A valine on a beta strand, with acidic side chains nearby, marks the site addressed here on probable glycine cleavage system H protein 1 from Sulfolobus acidocaldarius. The binder is a helical miniprotein of 67 residues.

Target sequence: MSVVIDGKYLILKDRHYTETDEWILINGNIATVGITDYAQKKLKDIVGIELPQVGREVTIGEQVAVVESVKAAADIFSPLSGSVLEVNKELQSSPETINKDPYGRGWIFKLKIKDEKEVSKLLNFEQYIISIKQREGI

Starting binder sequence: QSMLEQLEEALEVLPPYAREVADRKLRVLEEFPDDEELVEEASRALDIIIKLGERYRAMYEEAARRQ

The two are predicted to dock like this:
């Protein structure tokens, strides 16, 4: 179940979002994190990534990863406090997977959530749509 | 050292997709040399690839020293 904004930007209804274009899919106390279709389209070709170490403790808003594109480097901020449980090592050899399947195979890292109260600070899909429309002047 | 030599060194250490992207950008420079916007975009992309390769090479050399 999804929404397409301006005929271009796919947004899924099943997950949370941030103002900095991360998506978060929560299953129990584990959050899977990636960047949105909007973000990867703005970045263009993704040719590299800097992944965090498994076991790293992070706080909400802390820089965790860097996505390298032919247009810009994009900092990836942790949407929640927790510990890095897993990273998508496929992205080391195939970072373009983020361009091709940002919501699926293009996931970047997983967190073990430390403070579930922080989830209420995340955007739902309707709030994220508003954020995109405001940036795009729609 | 020429831009093409720097580019080839970068492509040796970057993920394989970087070569496909670099080839496309080089083709833009060749086919559309008078389109200022396209030329600027392609040139910047190639410069970014070169610098990213320098960073990747430095990271690999650091990792090798720690073994």
């Amino acid at each position: 179940m999804s929404v397409v904004i301006d005929g271009k930007y796919l947004i899924l209804k099943d997950r949370h979002y941030t103002e900095t274009d991360e998506w978060i899919l929560i299953n129990g106390n584990i959050a899977t994190v990636g960047i949105t279709d909007y973000a990867q389209k703005k970045l263009k070709d993704i040719v590299g990534i800097e992944l965090p170490q498994v076991g790293r403790e992070v706080t909400i808003g802390e820089q965790v990863a860097v996505v390298e594109s032919v247009k810009a480097a994009a900092d990836i901020f942790s949407p929640l406090s927790g510990s890095v449980l897993e990273v998508n090592k496929e992205l080391q050899s195939s970072p373009e997977t983020i361009n091709k399947d940002p919501y699926g195979r293009g996931w970047i890292f997983k967190l073990k959530i430390k403070d579930e109260k922080e989830v209420s600070k995340l955007l739902n899909f309707e709030q994220y749509i508003i954020s995109i429309k405001q940036r795009e002047g729609i | 050292q020429s831009m093409l030599e720097q580019l080839e060194e970068a492509l040796e250490v970057l993920p394989p997709y970087a070569r496909e992207v670099a080839d496309r950008k080089l083709r833009v420079l060749e086919e559309f040399p008078d389109d200022e916007e396209l030329v600027e975009e392609a040139s910047r992309a190639l410069d970014i690839i070169i610098k990213l390769g320098e960073r990747y090479r430095a990271m690999y050399e650091e990792a090798a020293r720690r073994q």

The binder's second helix lies against that valine, target Val47, and against Asp45, while its third helix reaches target Glu68 and Val70. All structures and the effects of all edits come from computational prediction, not measurement. Each mutant is made from the best design so far, called the reference, and compared with it. Edits are always to the binder.

What happens on changing glutamate 41 to valine and leucine 52 to tyrosine?

Result: The mutant ranks far lower, and the starting design remains the reference. In the third helix, Glu41 forms a salt bridge with target Lys44, and Leu52 rests against target Val47 and Glu68. The mutant cannot be placed reliably, and neither edit can be blamed alone.

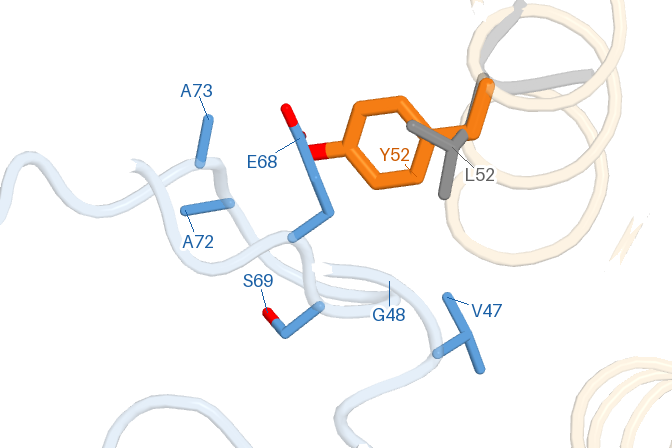
Leucine 52 to tyrosine, overlaid on the earlier pose, with the old side chain gray, the new one orange and target residues, including Val47 and Glu68, blue. Here and below, any dashes link polar atoms that lie close in one sampled model; some don't hold up in repeat predictions, and the text doesn't count them.

What about glutamate 54 to arginine with tyrosine 56 to histidine?

Result: This pair is predicted to bind more tightly and becomes the reference. Tyr56 hydrogen-bonds to the backbone of target Ile49, whereas His56 bonds to target Glu68. Binder Leu52 loses touch with target Val47. Position 54 has no lasting contact before or after, so histidine is the likelier contributor, although the edits are not separated.

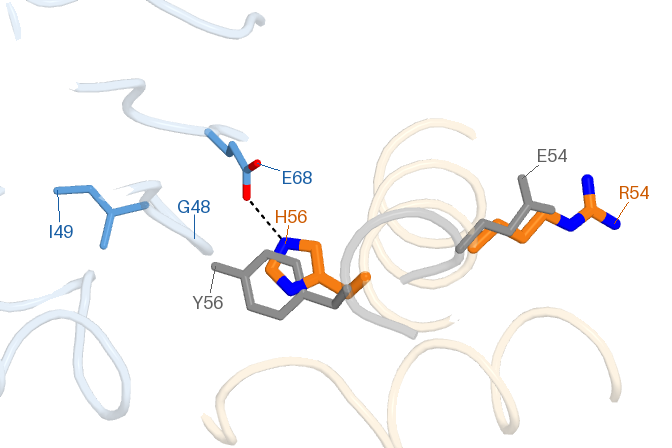
Tyrosine 56 to histidine and glutamate 54 to arginine, with target Gly48, Ile49 and Glu68.

How does the binder take proline 15 to glycine and tyrosine 17 to arginine?

Result: It ranks far lower, and both edits are dropped. Pro15, in the loop before the second helix, touches target Val47, Ser93 and Pro95. Tyr17 lies against target Asp45 and Glu96 and hydrogen-bonds to the aspartate. No dependable complex emerges, perhaps because flexible residues replace rings that shape this edge.

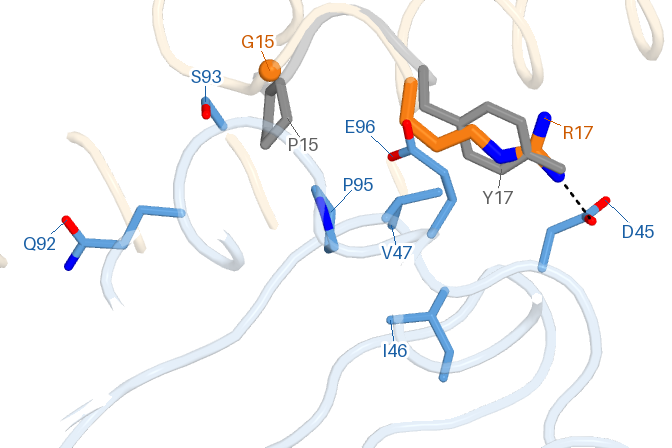
Proline 15 to glycine and tyrosine 17 to arginine, with target Asp45, Ser93, Pro95 and Glu96.

What does leucine 52 to tyrosine do by itself?

Result: Predicted binding is weaker, so the reference stands. Leu52 touches only target Glu68, and the ring adds target Val47 and Gly48. However, binder His56 loses its hydrogen bond to Glu68, which may cost more than the extra packing repays.

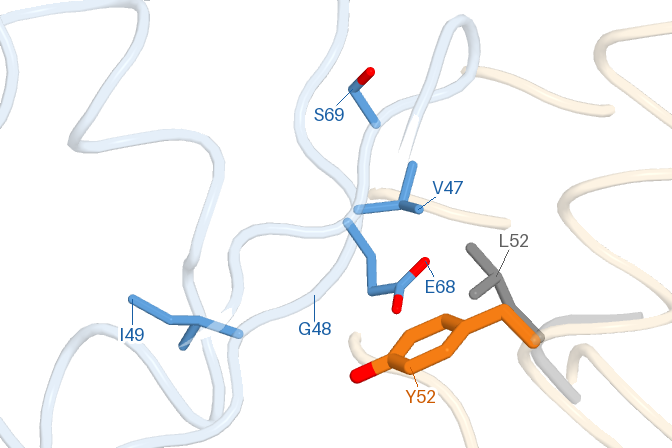
Leucine 52 to tyrosine, with target Val47, Gly48 and Glu68.

And leucine 52 to tyrosine together with methionine 59 to lysine?

Result: The mutant ranks higher, and both edits are carried forward. Lys59 forms a salt bridge with target Glu50, where methionine has no stable contact. Tyr52 now fits against target Val47, Glu68, Ser69 and Ala73 and hydrogen-bonds to the backbone of Ser69, Ala72 and Ala73. Binder Ile48 moves from target Lys71 to Ala72, while binder Ile49 and Arg55 let go of target Val70 and Glu68, respectively. Only Lys59 distinguishes this mutant from the previous one, so its charge pairing may settle the helix in a position that suits the tyrosine.

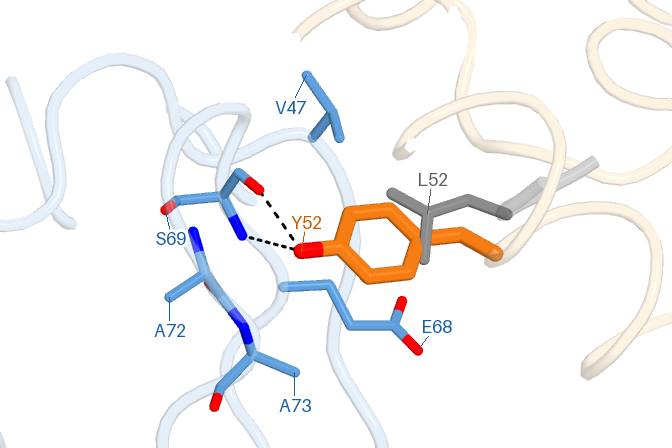
Leucine 52 to tyrosine, with target Val47, Glu68, Ser69, Ala72 and Ala73.

What follows from proline 16 to tyrosine and alanine 18 to asparagine?

Result: Binding is predicted to be much weaker, and neither edit stays. In the second helix, Pro16 only grazes target Ser93, while Ala18 sits against target Val47. The mutant's placement is uncertain. A larger, polar residue may fit poorly against the valine, but losing proline could also matter.

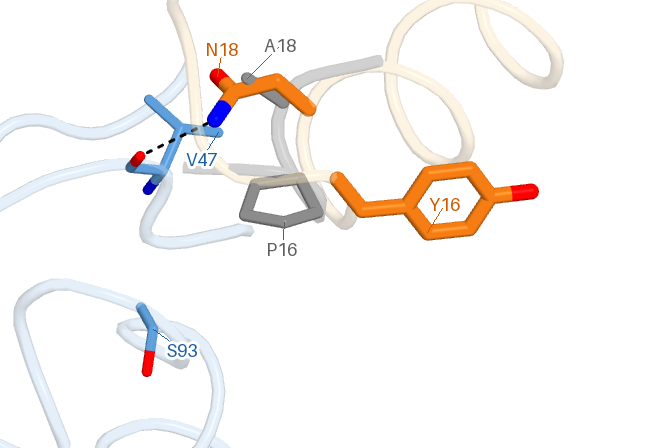
Proline 16 to tyrosine and alanine 18 to asparagine, with target Val47 and Ser93.

How does tyrosine 52 to methionine fare?

Result: It ranks far lower, and Tyr52 is retained. Methionine still touches target Val47 and Glu68 but loses the packing against Ser69 and Ala73 and all the backbone hydrogen bonds. Binder Ile48, Ile49 and Arg55 return to their earlier contacts. Hydrophobic bulk alone appears insufficient here.

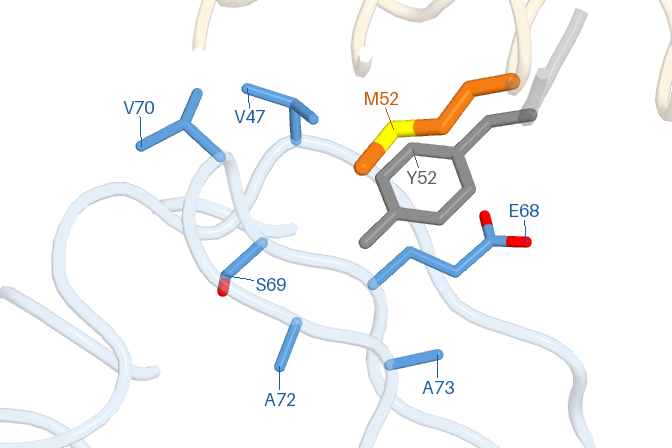
Tyrosine 52 to methionine, with target Val47, Glu68, Ser69 and Ala73.

What is the effect of isoleucine 48 to arginine?

Result: The ranking is essentially unchanged, and the reference keeps Ile48. Arginine preserves the packing against target Val70 and Ala72, adds Lys71, pairs with Glu68 and bonds to the backbone of Ser69 and Ala72. Binder Ile49 and Tyr52 gain contacts too, but Tyr52 loses its bond to target Ser69, and binder Pro15 and Val21 leave target Val47. The gains and losses may cancel.

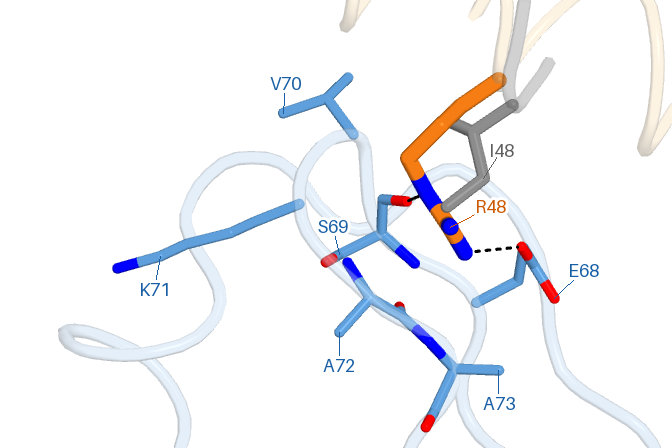
Isoleucine 48 to arginine, with target Glu68 through Ala73.

What if the edit is histidine 56 to tyrosine?

Result: The mutant is predicted to bind much more weakly and is set aside. His56 both touches and hydrogen-bonds to target Glu68, whereas tyrosine finds no consistent partner. Binder Ile48 also slips from target Ala72 to Lys71. The smaller ring probably holds its polar group at a better distance from the carboxylate.

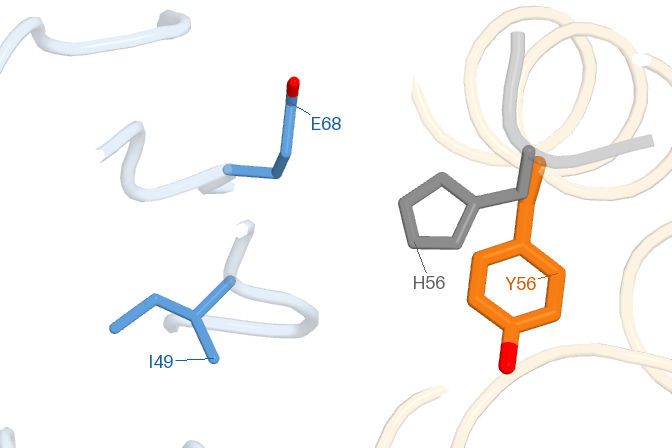
Histidine 56 to tyrosine, with target Ile49 and Glu68.

Where does tyrosine 52 to arginine rank?

Result: It ranks far below the reference, which is kept. Target Glu68 offers an opposite charge, yet no trustworthy arrangement is found. Arginine presumably cannot reproduce the way tyrosine lies against target Val47 while bonding to the nearby backbone.

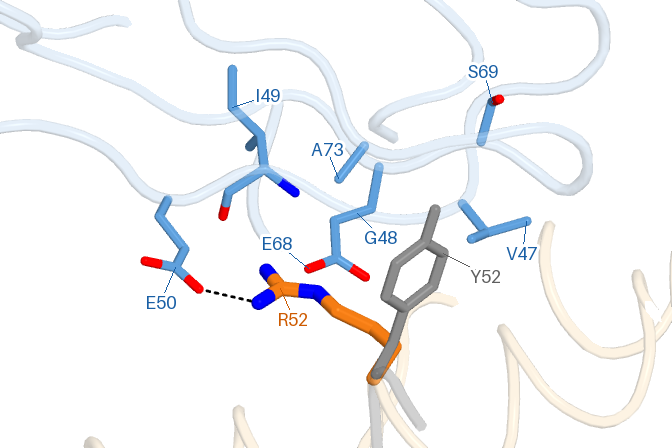
Tyrosine 52 to arginine, with target Val47, Glu50, Glu68 and Ala73.

What comes of tyrosine 17 to glutamate and lysine 59 to glutamate?

Result: Predicted binding is far weaker, and the pair is discarded. In the reference, Tyr17 meets target Asp45 and Glu96, and Lys59 pairs with target Glu50. Both edits put negative charge beside acidic residues, so repulsion is a plausible cause, though the model gives no reliable complex to inspect.

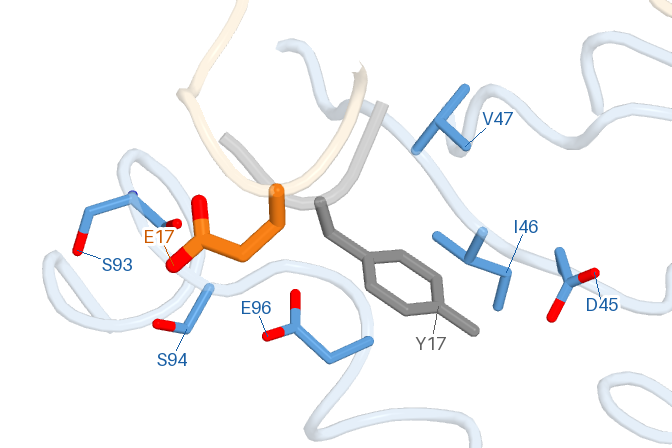
Tyrosine 17 to glutamate, overlaid on the earlier pose, with target Asp45 and Glu96.

How about valine 21 to serine with arginine 55 to lysine?

Result: This mutant ranks far lower, leaving the reference unchanged. Val21 rests on target Asp45 and Val47, and Arg55 by now forms a salt bridge with target Glu50. The mutant has no well-defined placement. Serine offers less hydrophobic surface and lysine has a shorter reach, and either could be responsible.

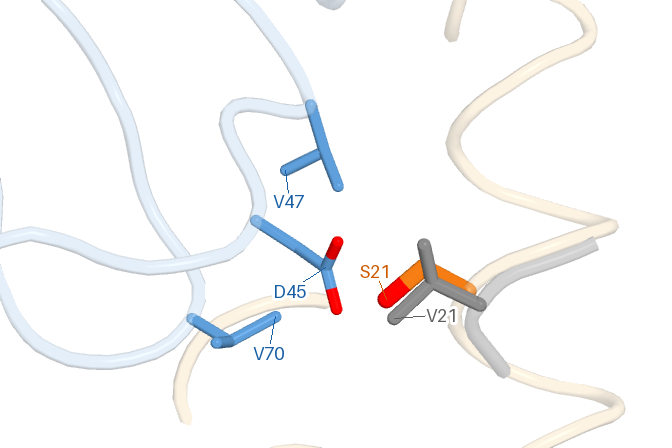
Valine 21 to serine, overlaid on the earlier pose, with target Asp45, Val47 and Val70.

What do alanine 18 to glutamate and valine 21 to leucine bring?

Result: Much weaker binding is predicted, and neither is adopted. Ala18 and Val21 both sit against target Val47. Larger side chains may crowd it, and glutamate may be repelled by target Asp45, but the modelled complex is too uncertain to tell.

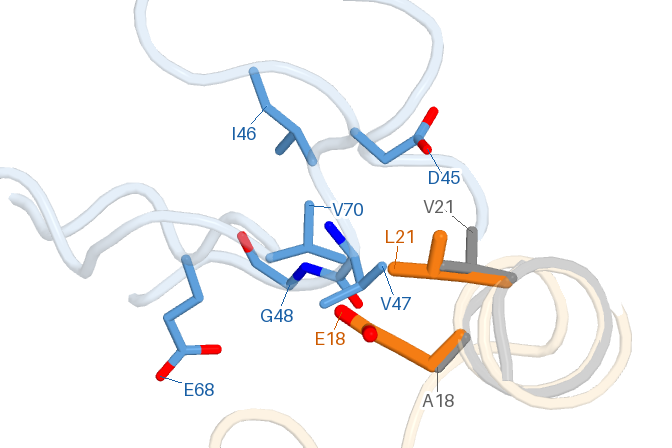
Alanine 18 to glutamate and valine 21 to leucine, overlaid on the earlier pose, with target Asp45 and Val47.

What happens with histidine 56 to asparagine?

Result: The mutant ranks far lower, so His56 stays. Asparagine can donate hydrogen bonds, yet it keeps no hold on target Glu68. Binder Tyr52 also loses its bond to target Ala73, and binder Ile48 shifts from target Ala72 to Lys71. As with tyrosine at position 56, polarity seems inadequate without histidine's shape.

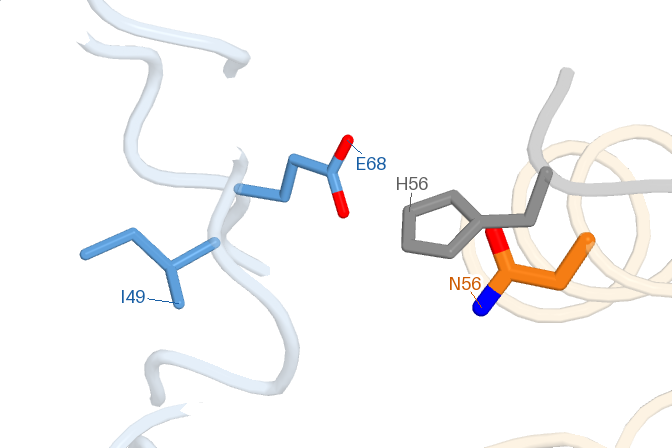
Histidine 56 to asparagine, with target Ile49 and Glu68.

How do valine 21 to asparagine and tyrosine 52 to phenylalanine fare?

Result: Together they are predicted to bind far more weakly, and the reference holds. Phenylalanine lacks the hydroxyl that reaches the backbone of target Ser69, Ala72 and Ala73, while asparagine puts a polar group where Val21 meets target Val47. No convincing complex forms, and the hydroxyl's own share remains unresolved.

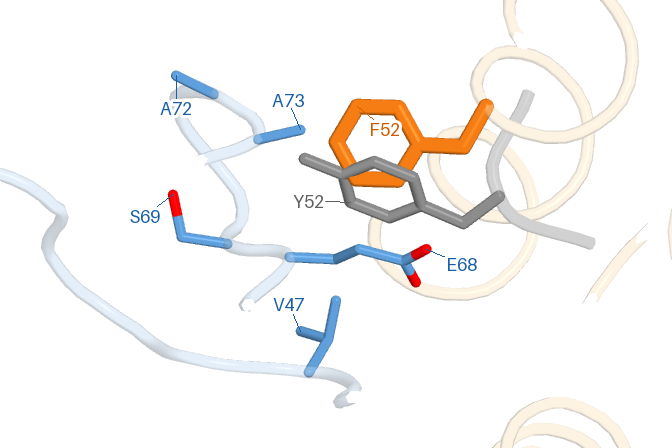
Tyrosine 52 to phenylalanine, with target Val47, Ser69, Ala72 and Ala73.

What about tyrosine 17 to leucine and arginine 55 to alanine?

Result: The pair ranks far lower and is not kept. Leucine cannot make Tyr17's hydrogen bond to target Asp45, nor alanine Arg55's salt bridge to target Glu50. Either loss might explain why the mutant finds no clear position on the target.

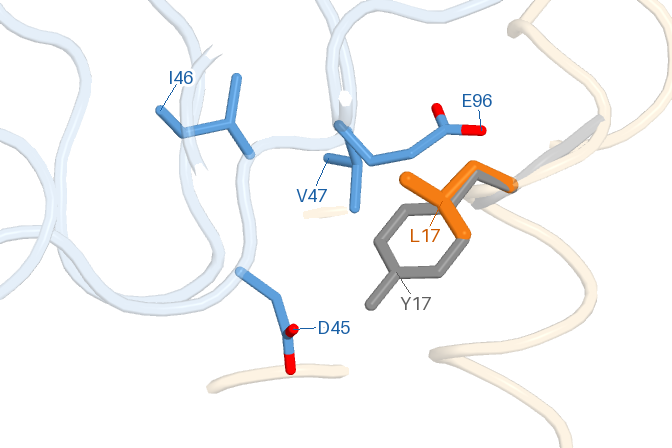
Tyrosine 17 to leucine, overlaid on the earlier pose, with target Asp45 and Glu96.

What does isoleucine 48 to methionine do?

Result: The mutant is predicted to bind more tightly and becomes the reference. Both side chains reach from the third helix to target Val70 and Ala72, so the contacts do not explain the gain. Unbranched methionine may mould better to this surface or suit the helix better.

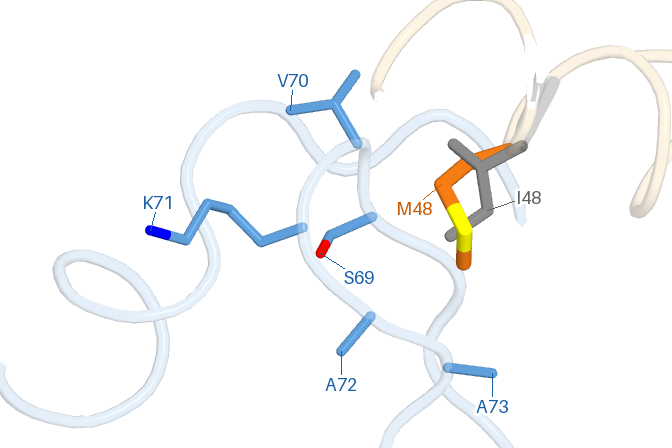
Isoleucine 48 to methionine, with target Val70, Lys71 and Ala72.

This mutant is the best design overall. It carries Met48, Tyr52, Arg54, His56 and Lys59, ranks far higher than the start, and has a confidently predicted interface.

Final binder sequence: QSMLEQLEEALEVLPPYAREVADRKLRVLEEFPDDEELVEEASRALDMIIKYGRRHRAKYEEAARRQ

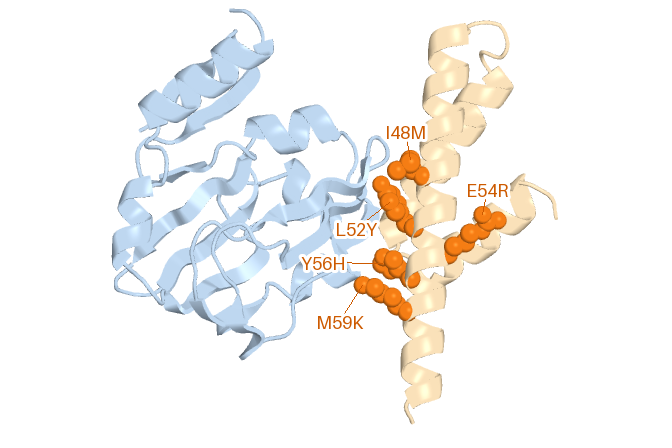
The whole final complex, with the target pale blue, the binder pale orange and side chains that differ from the start as orange spheres.

What does this target want from a binder?

On the binder's third helix, the predictions favor tyrosine at 52, packing against target Val47 and bonding to the backbone around Ala72, in the company of lysine at 59. That lysine and Arg55 face target Glu50, while histidine at 56 engages target Glu68. At 48, methionine is preferred against target Val70 and Ala72.

On and just before the second helix, they favor keeping Pro15 against target Ser93 and Pro95, Tyr17 at target Asp45, and small nonpolar Ala18 and Val21 over target Val47, although this evidence comes only from paired edits. Binder Arg24 also pairs with target Asp45 but is never varied.

The predictions argue against replacing Tyr52 or His56 and, more tentatively, against acidic residues facing the target's carboxylates or larger or polar ones at 18 and 21. Added contacts alone do not ensure a higher rank when existing ones are lost in exchange.